Engineer: The target is a 4'-phosphopantetheinyl transferase domain-containing protein from Comamonadaceae, and the binder is a nanobody of 120 residues.

Target sequence: MSRATLQDALQHHFGCDANAVSIETASGNAPVVKVGRQRVHVSFSYEKDWAFIALDMHSPIGIDVTFINHEAEWLEECVRVAKDFLPPAISRKIEGLAGLERATAFAEEWALHEAKLKCMGLPLQEWTSELEVRLSGMRSGSLGDIEGFMVAYARKVN

Starting binder: DVQLVESGGGLVQAGGSLRLSCAASGFSISTDIMYWGRQAPGKGREWVSGILVSLGIMAYASSVKGRFTISRDNAKNTLYLQMNNLKPEDTALYYCARRVTEGGEVRIYWGQGTQVTVSS

Predicted starting complex, target first:
């Protein structure tokens, strides 16, 4: 998560000089990133040995990477976590699955949820009907299993 | 036919830099997951960095984060890996790879590799 790493990625992605990239940090807010005069929205996610960076030129974006954990203790615990933090229909789906299917479904739904929270700049919090409304109207998706991790993104439509 | 041809490897002193290239043909890199892997002598293949450009997503192994940068040039259909602050442990045969899902199955196509040797 170093500024230098982000700087290099932006220079190579856009094919520009270092002085065209501006990264400003503000207390309590996501960094403001610009390439020339263009705001670039960024999101990061880390899991074990991987780091993911998502960029969007037009709207806020969130990315999350979640390990697919199918150890027996986790398979039981992840249902409790889902009931606390994910929509009730989703937590019921996860509870009704077993083994690798449950682990995969949880990782995917968790990554999607976290990506949406990051996109909106919201902290992790227990599911409520108010949160449901705040997370509505997003374009999101999963990139599937990449090396044992689920990768998901979310961005605002508009 | 699909081909991936790596270049830009060589011998470099520790702390130095190299830029690897992967010229792709037979498909467009703009819609696929592309990545770099490496294999050190006597070791298994290790994933280094990946990119899905259509969604603005890039990934890095923790061992190379902050030192390596993946990028691409759509006009040349070429993937790049900029490697800075190289260390002796970065010595390996570096491969680029194309990951696709065909008929519901993941397939990986990779090139012949280019050798990077970092002297201490």
């Amino acid at each position: 998560m170093s500024r230098a790493t982000l700087q290099d990625a932006l220079q190579h992605h856009f094919g520009c000089d270092a002085n065209a990239v501006s990264i400003e940090t503000a207390s309590g807010n996501a960094p403001v990133v610009k390439v020339g005069r263009q705001r670039v929205h960024v999101s990061f996610s880390y899991e074990k040995d991987w780091a993911f960076i998502a960029l969007d030129m037009h709207s806020p974006i969130g990315i999350d990477v979640t390990f697919i954990n199918h150890e027996a203790e986790w398979l039981e615990e992840c249902v409790r976590v889902a009931k606390d933090f994910l929509p009730p229909a989703i937590s019921r789906k996860i509870e009704g699955l077993a083994g690798l299917e449950r682990a995969t479904a949880f990782a995917e739904e968790w990554a999607l949820h976290e990506a949406k929270l990051k996109c909106m700049g919201l902290p992790l919090q227990e599911w409520t009907s108010e949160l449901e409304v705040r997370l509505s109207g997003m374009r999101s998706g999963s990139l599937g299993d990449i090396e044992g991790f689920m990768v998901a993104y979310a961005r605002k439509v508009n | 036919d699909v081909q991936l041809v790596e270049s830009g490897g060589g011998l470099v002193q520790a702390g130095g830099s190299l830029r690897l290239s992967c010229a792709a043909s037979g498909f467009s890199i703009s819609t696929d997951i592309m990545y770099w892997g490496r294999q050190a002598p006597g070791k298994g293949r290790e994933w280094v960095s990946g990119i899905l450009v259509s969604l603005g997503i890039m990934a890095y192994a923790s061992s190379v984060k902050g030192r390596f940068t993946i990028s691409r040039d759509n006009a040349k259909n070429t993937l790049y890996l900029q490697m800075n602050n190289l260390k002796p442990e970065d010595t390996a045969l570096y491969y680029c790879a194309r990951r696709v899902t065909e008929g519901g199955e993941v397939r990986i196509y990779w090139g012949q590799g280019t050798q990077v040797t970092v002297s201490s």

What is the site like?

Analyst: It includes largely hydrophobic strand residues, among them target W50 through L55, I63, L143 and Y153, along with helix residues such as H12 and H13 and the acidic loop residues D49 and E147. All structures and outcomes here are computed predictions, not measurements.

Engineer: The first trial changes CDR2 and CDR3 of the binder. Is L52H+T101R likely to harm binding?

Analyst: No, it is likely very beneficial, and it becomes the running best. The starting design has no reliable placement on the target, whereas this one settles into a pose. Binder H52 only grazes target L143, and R101 makes no lasting contact. The contacts don't explain so large a gain, and neither mutation can take the credit alone.

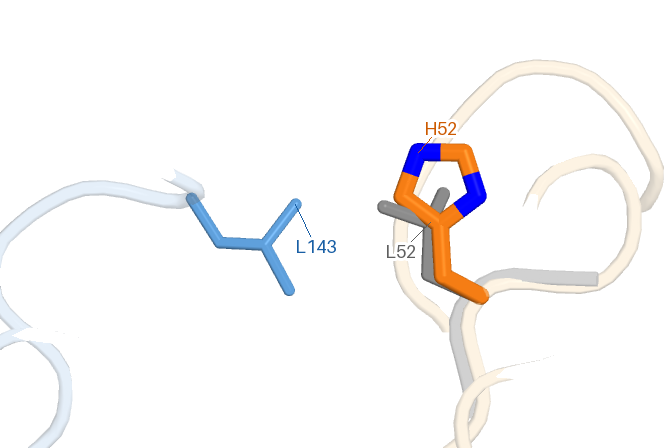
Binder L52H near target L143, with the old side chain gray, the new one orange and target residues blue. Throughout, dashed lines are the polar contacts of just the one model drawn; the description keeps to bonds found in a majority of the models.

Engineer: Is the R99S variant, changed in CDR3, a stronger or weaker binder than the running best?

Analyst: Weaker, by prediction, so R99 stays. The arginine hydrogen-bonds to the backbone of target L143 and D145, while serine keeps no steady contact. It is probably too short to reach.

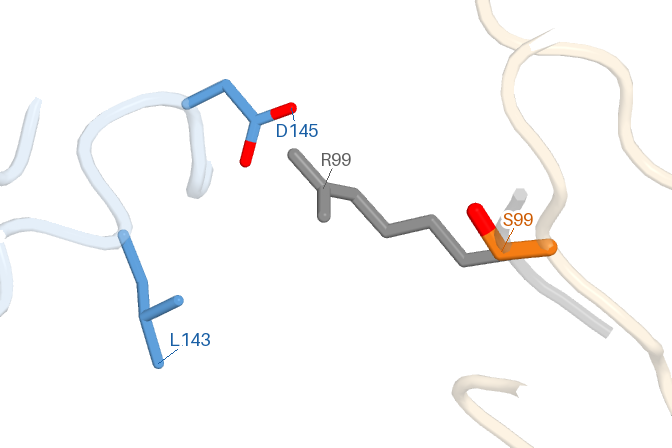
Binder R99S with target L143 and D145.

Engineer: Is the M58L variant, in CDR2, predicted to bind more strongly?

Analyst: Yes, it is, and M58L is carried forward. Methionine rests against target I53 and L55 and makes a backbone hydrogen bond with I53. Leucine keeps only that bond, and binder I57 also loses its contact with target A54. The reduced packing doesn't explain the gain, though a compact, less flexible side chain may suit this backbone pairing.

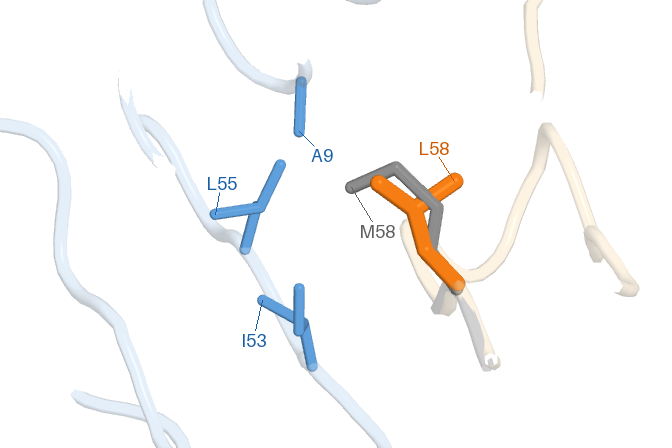
Binder M58L with target A9, I53 and L55.

Engineer: At the same position, would L58W be a gain or a loss for binding?

Analyst: A predicted loss, so L58 stays. Tryptophan keeps the backbone bond and adds packing against target H13, I53 and L55, while binder I57 regains target A54. Both methionine and tryptophan touch more of the target than leucine and fare worse, which suggests that extra reach here is no advantage.

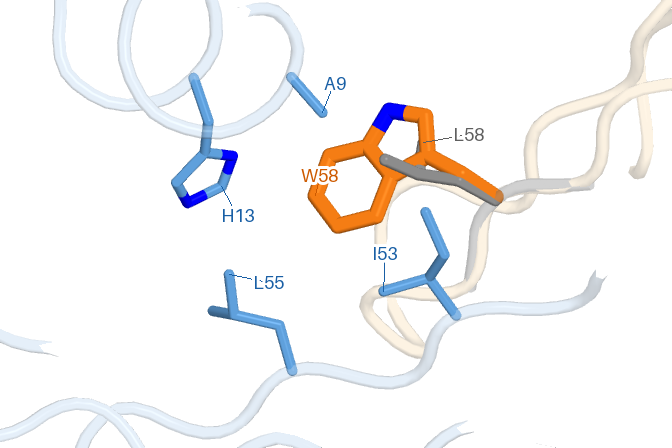
Binder L58W with target A9, H13, I53 and L55.

Engineer: Is L55E+I57W, both in CDR2, likely to be harmful?

Analyst: Yes, likely very harmful, and the pair is dropped. Binder L55 lies against target Y153, with its backbone hydrogen-bonded to R155, and binder I57 nestles among target I63, L143 and Y153. The variant has no dependable pose. A charge or a bulky ring could disrupt this hydrophobic patch, but the trial cannot separate the two.

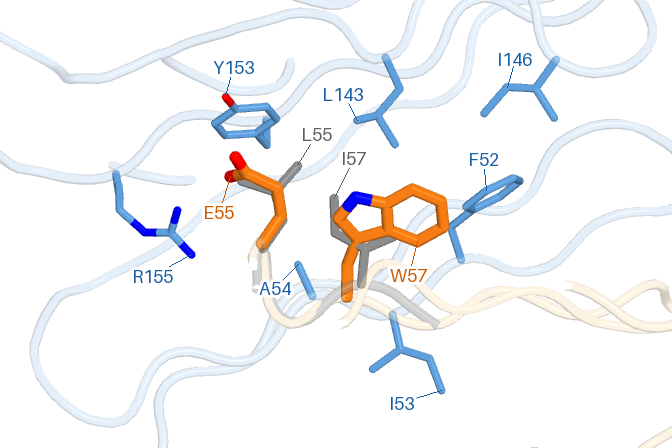
Binder L55E+I57W laid onto the earlier design's pose, with target residues including F52, L143, Y153 and R155.

Engineer: Does A59H, also in CDR2, make a stronger or weaker binder?

Analyst: Much weaker, as modelled, so A59 stays. Alanine sits against target F52. Histidine touches both target W50 and F52, and its surroundings shift: binder W47 gives up target F52 and hydrogen-bonds to E147, binder I33 loses target L143, and binder I57 picks up target A54. The larger, more polar ring probably disturbs a close fit.

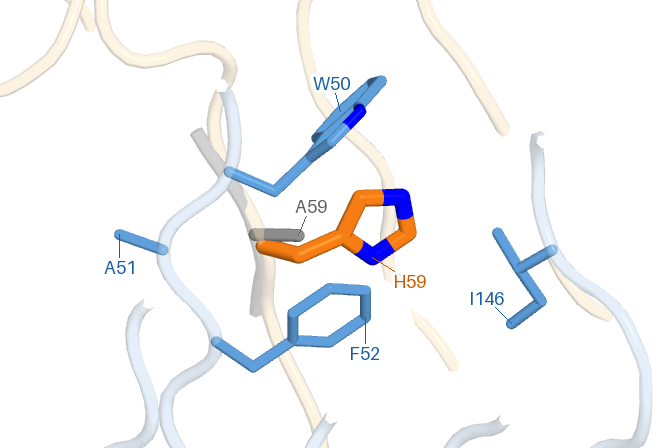
Binder A59H with target W50, A51, F52 and I146.

Engineer: Is the binder's L55F variant predicted to bind more strongly?

Analyst: No, it is expected to bind far more weakly, and leucine is kept. In place of the contacts with target Y153 and R155, there is no trustworthy pose. Phenylalanine is hydrophobic too, so size or shape seems to matter here.

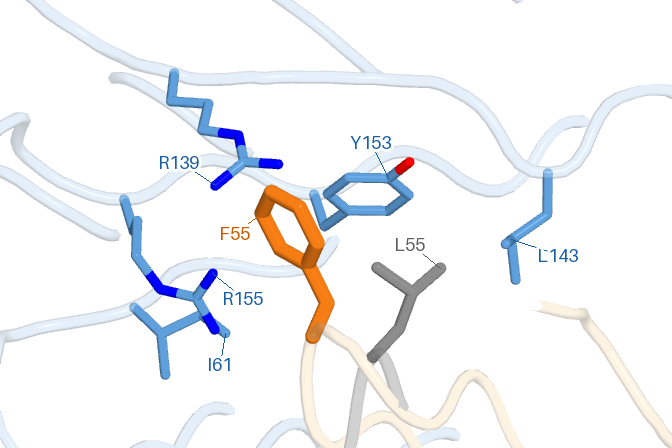
Binder L55F with target I61, R139, L143, Y153 and R155.

Engineer: Next door in CDR2, would G56R be a gain or a loss?

Analyst: A large predicted loss, so G56 stays. Glycine makes a backbone hydrogen bond with target L55. Arginine keeps it and leans on target H13 and L55, and binder H52 now packs against target L143. However, binder I33 loses target L143, binder W47 loses target F52, and binder S62 loses a hydrogen bond to the backbone of target D49. Making room for the long side chain may shift the whole binder.

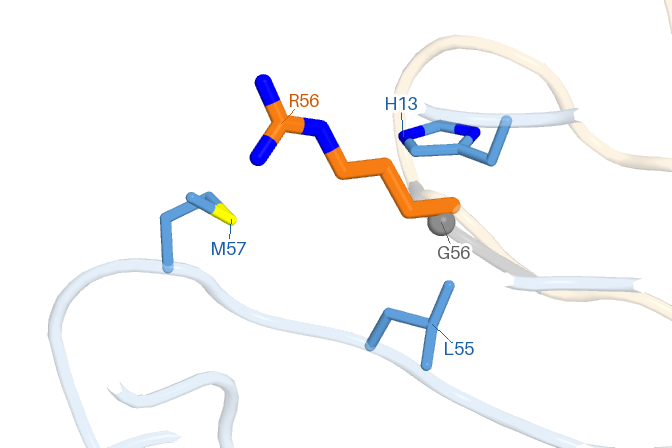
Binder G56R with target H13, L55 and M57.

Engineer: Is H52D likely to hurt binding?

Analyst: Yes, likely by a lot, so H52 stays. Histidine only brushes target L143, yet with aspartate the binder cannot be placed with confidence. That light contact doesn't account for the result. Histidine may support the shape of CDR2, or a negative charge may be unwelcome here.

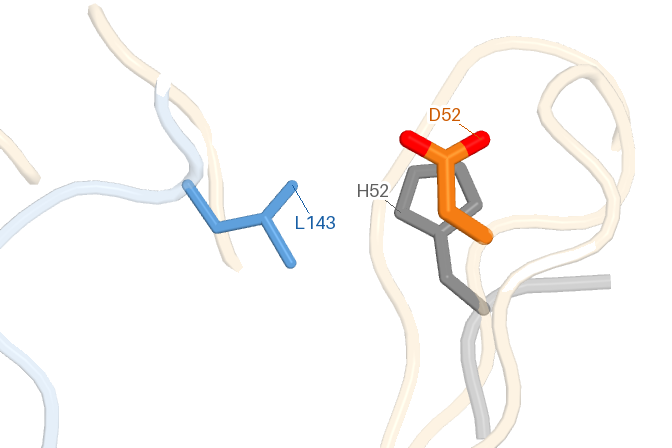
Binder H52D with target L143.

Engineer: Is the G56I variant stronger or weaker than the running best?

Analyst: It is predicted to be much weaker and is set aside. Glycine pairs with the backbone of target L55, whereas the isoleucine variant has no reliable pose. A side chain that branches close to the backbone may crowd that pairing or restrict the loop's bend.

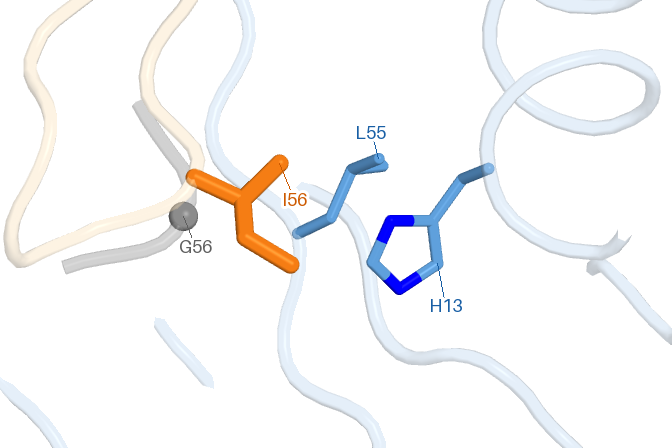
Binder G56I with target H13 and L55.

Engineer: And is G56S predicted to bind more strongly?

Analyst: No, predicted binding is comparable, and the running best keeps glycine. Serine preserves the backbone bond and touches target L55. Binder I57 gains target A54, binder I33 and I57 lose target L143, and binder W47 loses target F52. Some of those losses also occur with G56R, so they are unlikely to explain that outcome alone. Taken together, the variants suggest that this position needs a small residue.

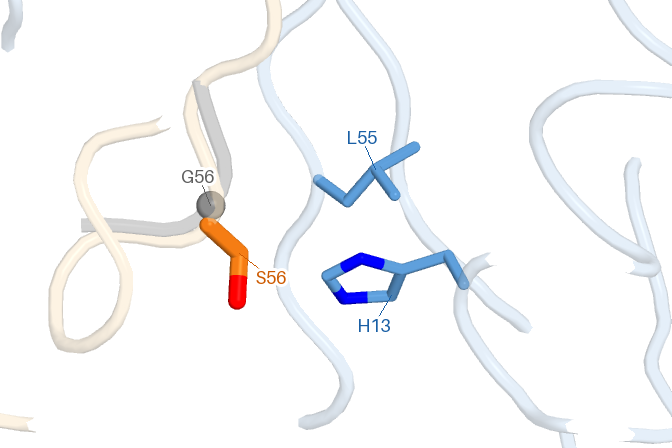
Binder G56S with target H13 and L55.

Engineer: Would I57L be a gain or a loss for binding?

Analyst: A computed loss, so I57 stays. Isoleucine contacts target I63, L143 and Y153. Leucine keeps L143 and adds A54, but no longer reaches I63 or Y153. The two side chains are the same size, so the position of the branch probably determines the fit.

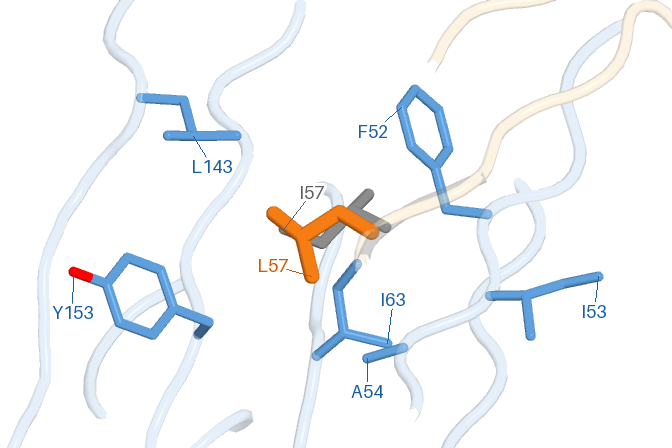
Binder I57L with target residues including A54, I63, L143 and Y153.

Engineer: Is I57M likely to be harmful?

Analyst: Yes, likely very harmful, and it is not kept. Methionine retains all of isoleucine's partners and adds target A54, so the contacts alone don't explain it. Isoleucine branches next to the backbone and favors an extended strand, and it may hold this segment in shape better than either methionine or leucine.

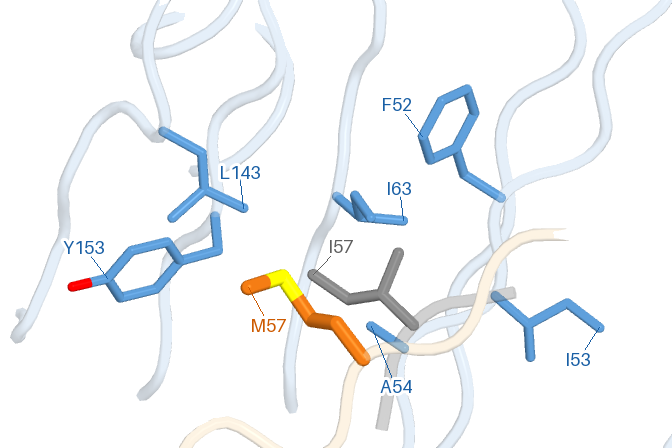
Binder I57M with target residues including A54, I63, L143 and Y153.

Engineer: Does V53L, in CDR2, give a stronger or weaker binder?

Analyst: Weaker in the prediction, so V53 stays. Neither residue holds a contact with the target, so the interface offers no direct explanation. The effect may come from packing within the binder's own loop.

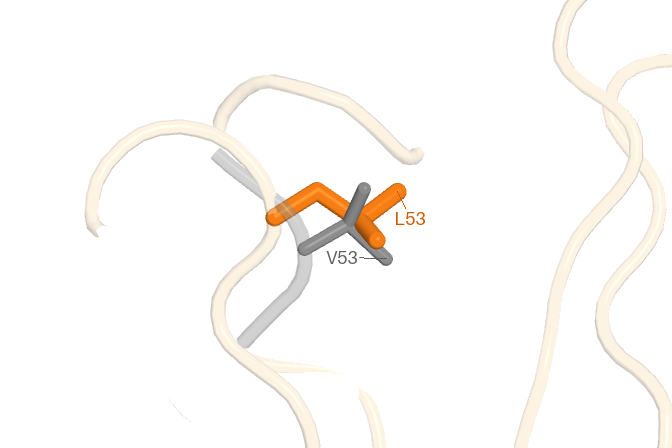
Binder V53L, with no target residue close enough to be drawn.

Engineer: Is the neighboring S54N predicted to strengthen binding?

Analyst: Yes, the variant is expected to bind more strongly, and it becomes the running best. Neither serine nor asparagine steadily touches the target, so the cause is unclear. Asparagine is common in turns and might stabilize the one leading into binder L55, G56 and I57.

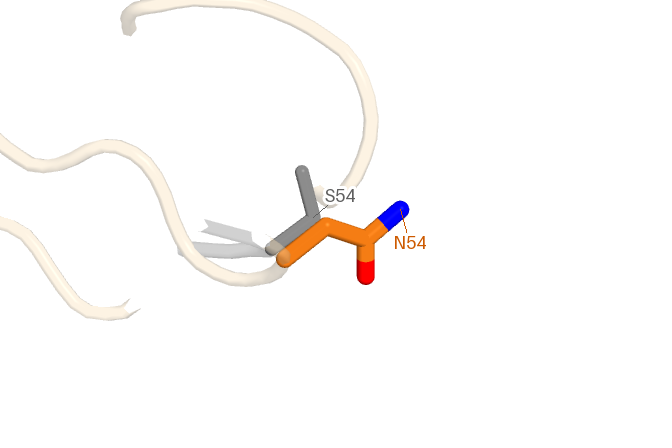
Binder S54N, with no target residue near enough to be shown.

Engineer: Would L55Y+L58D in the binder be a gain or a loss?

Analyst: A large modelled loss, and both leucines stay. Binder L55 engages target Y153 and R155, and binder L58 pairs with the backbone of target I53, but the variant finds no convincing pose. Tyrosine may fit poorly, as phenylalanine seems to, and aspartate would put a charge beside hydrophobic residues. Either or both could be responsible.

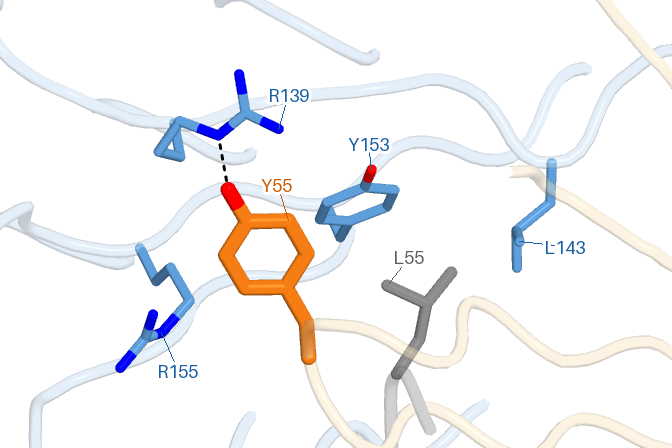
Binder L55Y with target R139, L143, Y153 and R155.

Engineer: With M58L and S54N now in place, is R99S stronger or weaker than the running best?

Analyst: It is predicted to be far weaker, so R99 stays. Serine again gives up the hydrogen bonds to the backbone of target L143 and D145 and forms nothing lasting instead. A loss in both backgrounds supports the idea that this arginine anchors CDR3.

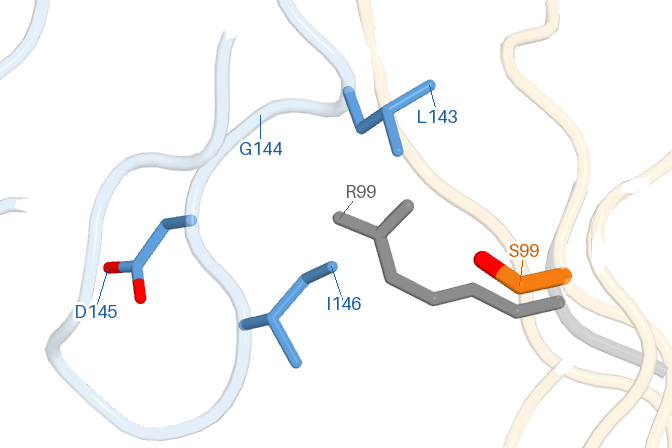
Binder R99S with target L143, G144, D145 and I146.

Engineer: Which design is best overall?

Analyst: The one carrying L52H+S54N+M58L+T101R. It is predicted to bind far better than the start, with moderate confidence in the modelled interface.

Final binder: DVQLVESGGGLVQAGGSLRLSCAASGFSISTDIMYWGRQAPGKGREWVSGIHVNLGILAYASSVKGRFTISRDNAKNTLYLQMNNLKPEDTALYYCARRVREGGEVRIYWGQGTQVTVSS

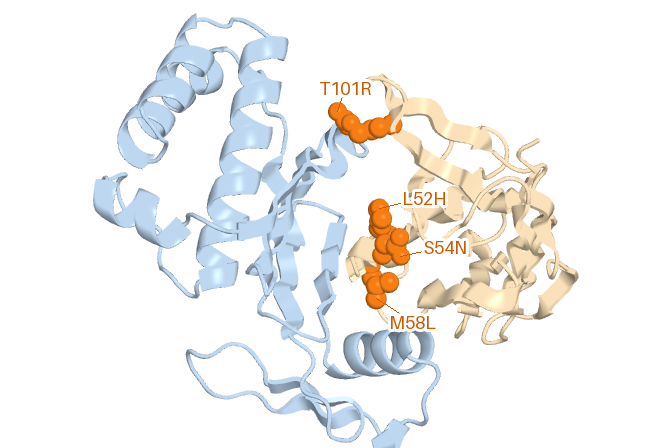
The whole final complex, with the target pale blue, the binder pale orange and the side chains that differ from the start as orange spheres.

Engineer: What does this target want from a binder?

Analyst: The predictions favor backbone pairing along a target strand and its adjoining loop, with binder G56, L58, Y60 and S62 bonded to target L55, I53, A51 and D49, respectively. Around it, binder I33 in CDR1 meets target L143, and framework W47 lies against target W50, I146 and E147. Framework G66, T69, S71 and R72 engage the target's helical T5, H12 and H13. Side-chain preferences at these CDR1 and framework positions remain untested.

Among the binder residues tried, the predictions favor leucine at 55 against target Y153, isoleucine at 57 among target I63, L143 and Y153, and a long hydrogen-bond donor, arginine, at 99. They also favor glycine or serine at 56, a compact leucine at 58, and a small alanine at 59 against target F52. Binder H52, V53 and N54 are preferred despite little or no contact, perhaps because they shape CDR2.

They argue against bulk at binder positions 56, 58 and 59, an aromatic ring at 55, aspartate at 52, a short side chain at 99, and even conservative swaps at 57. On this surface, a side chain that touches more of the target often gives weaker predicted binding than a smaller one that fits.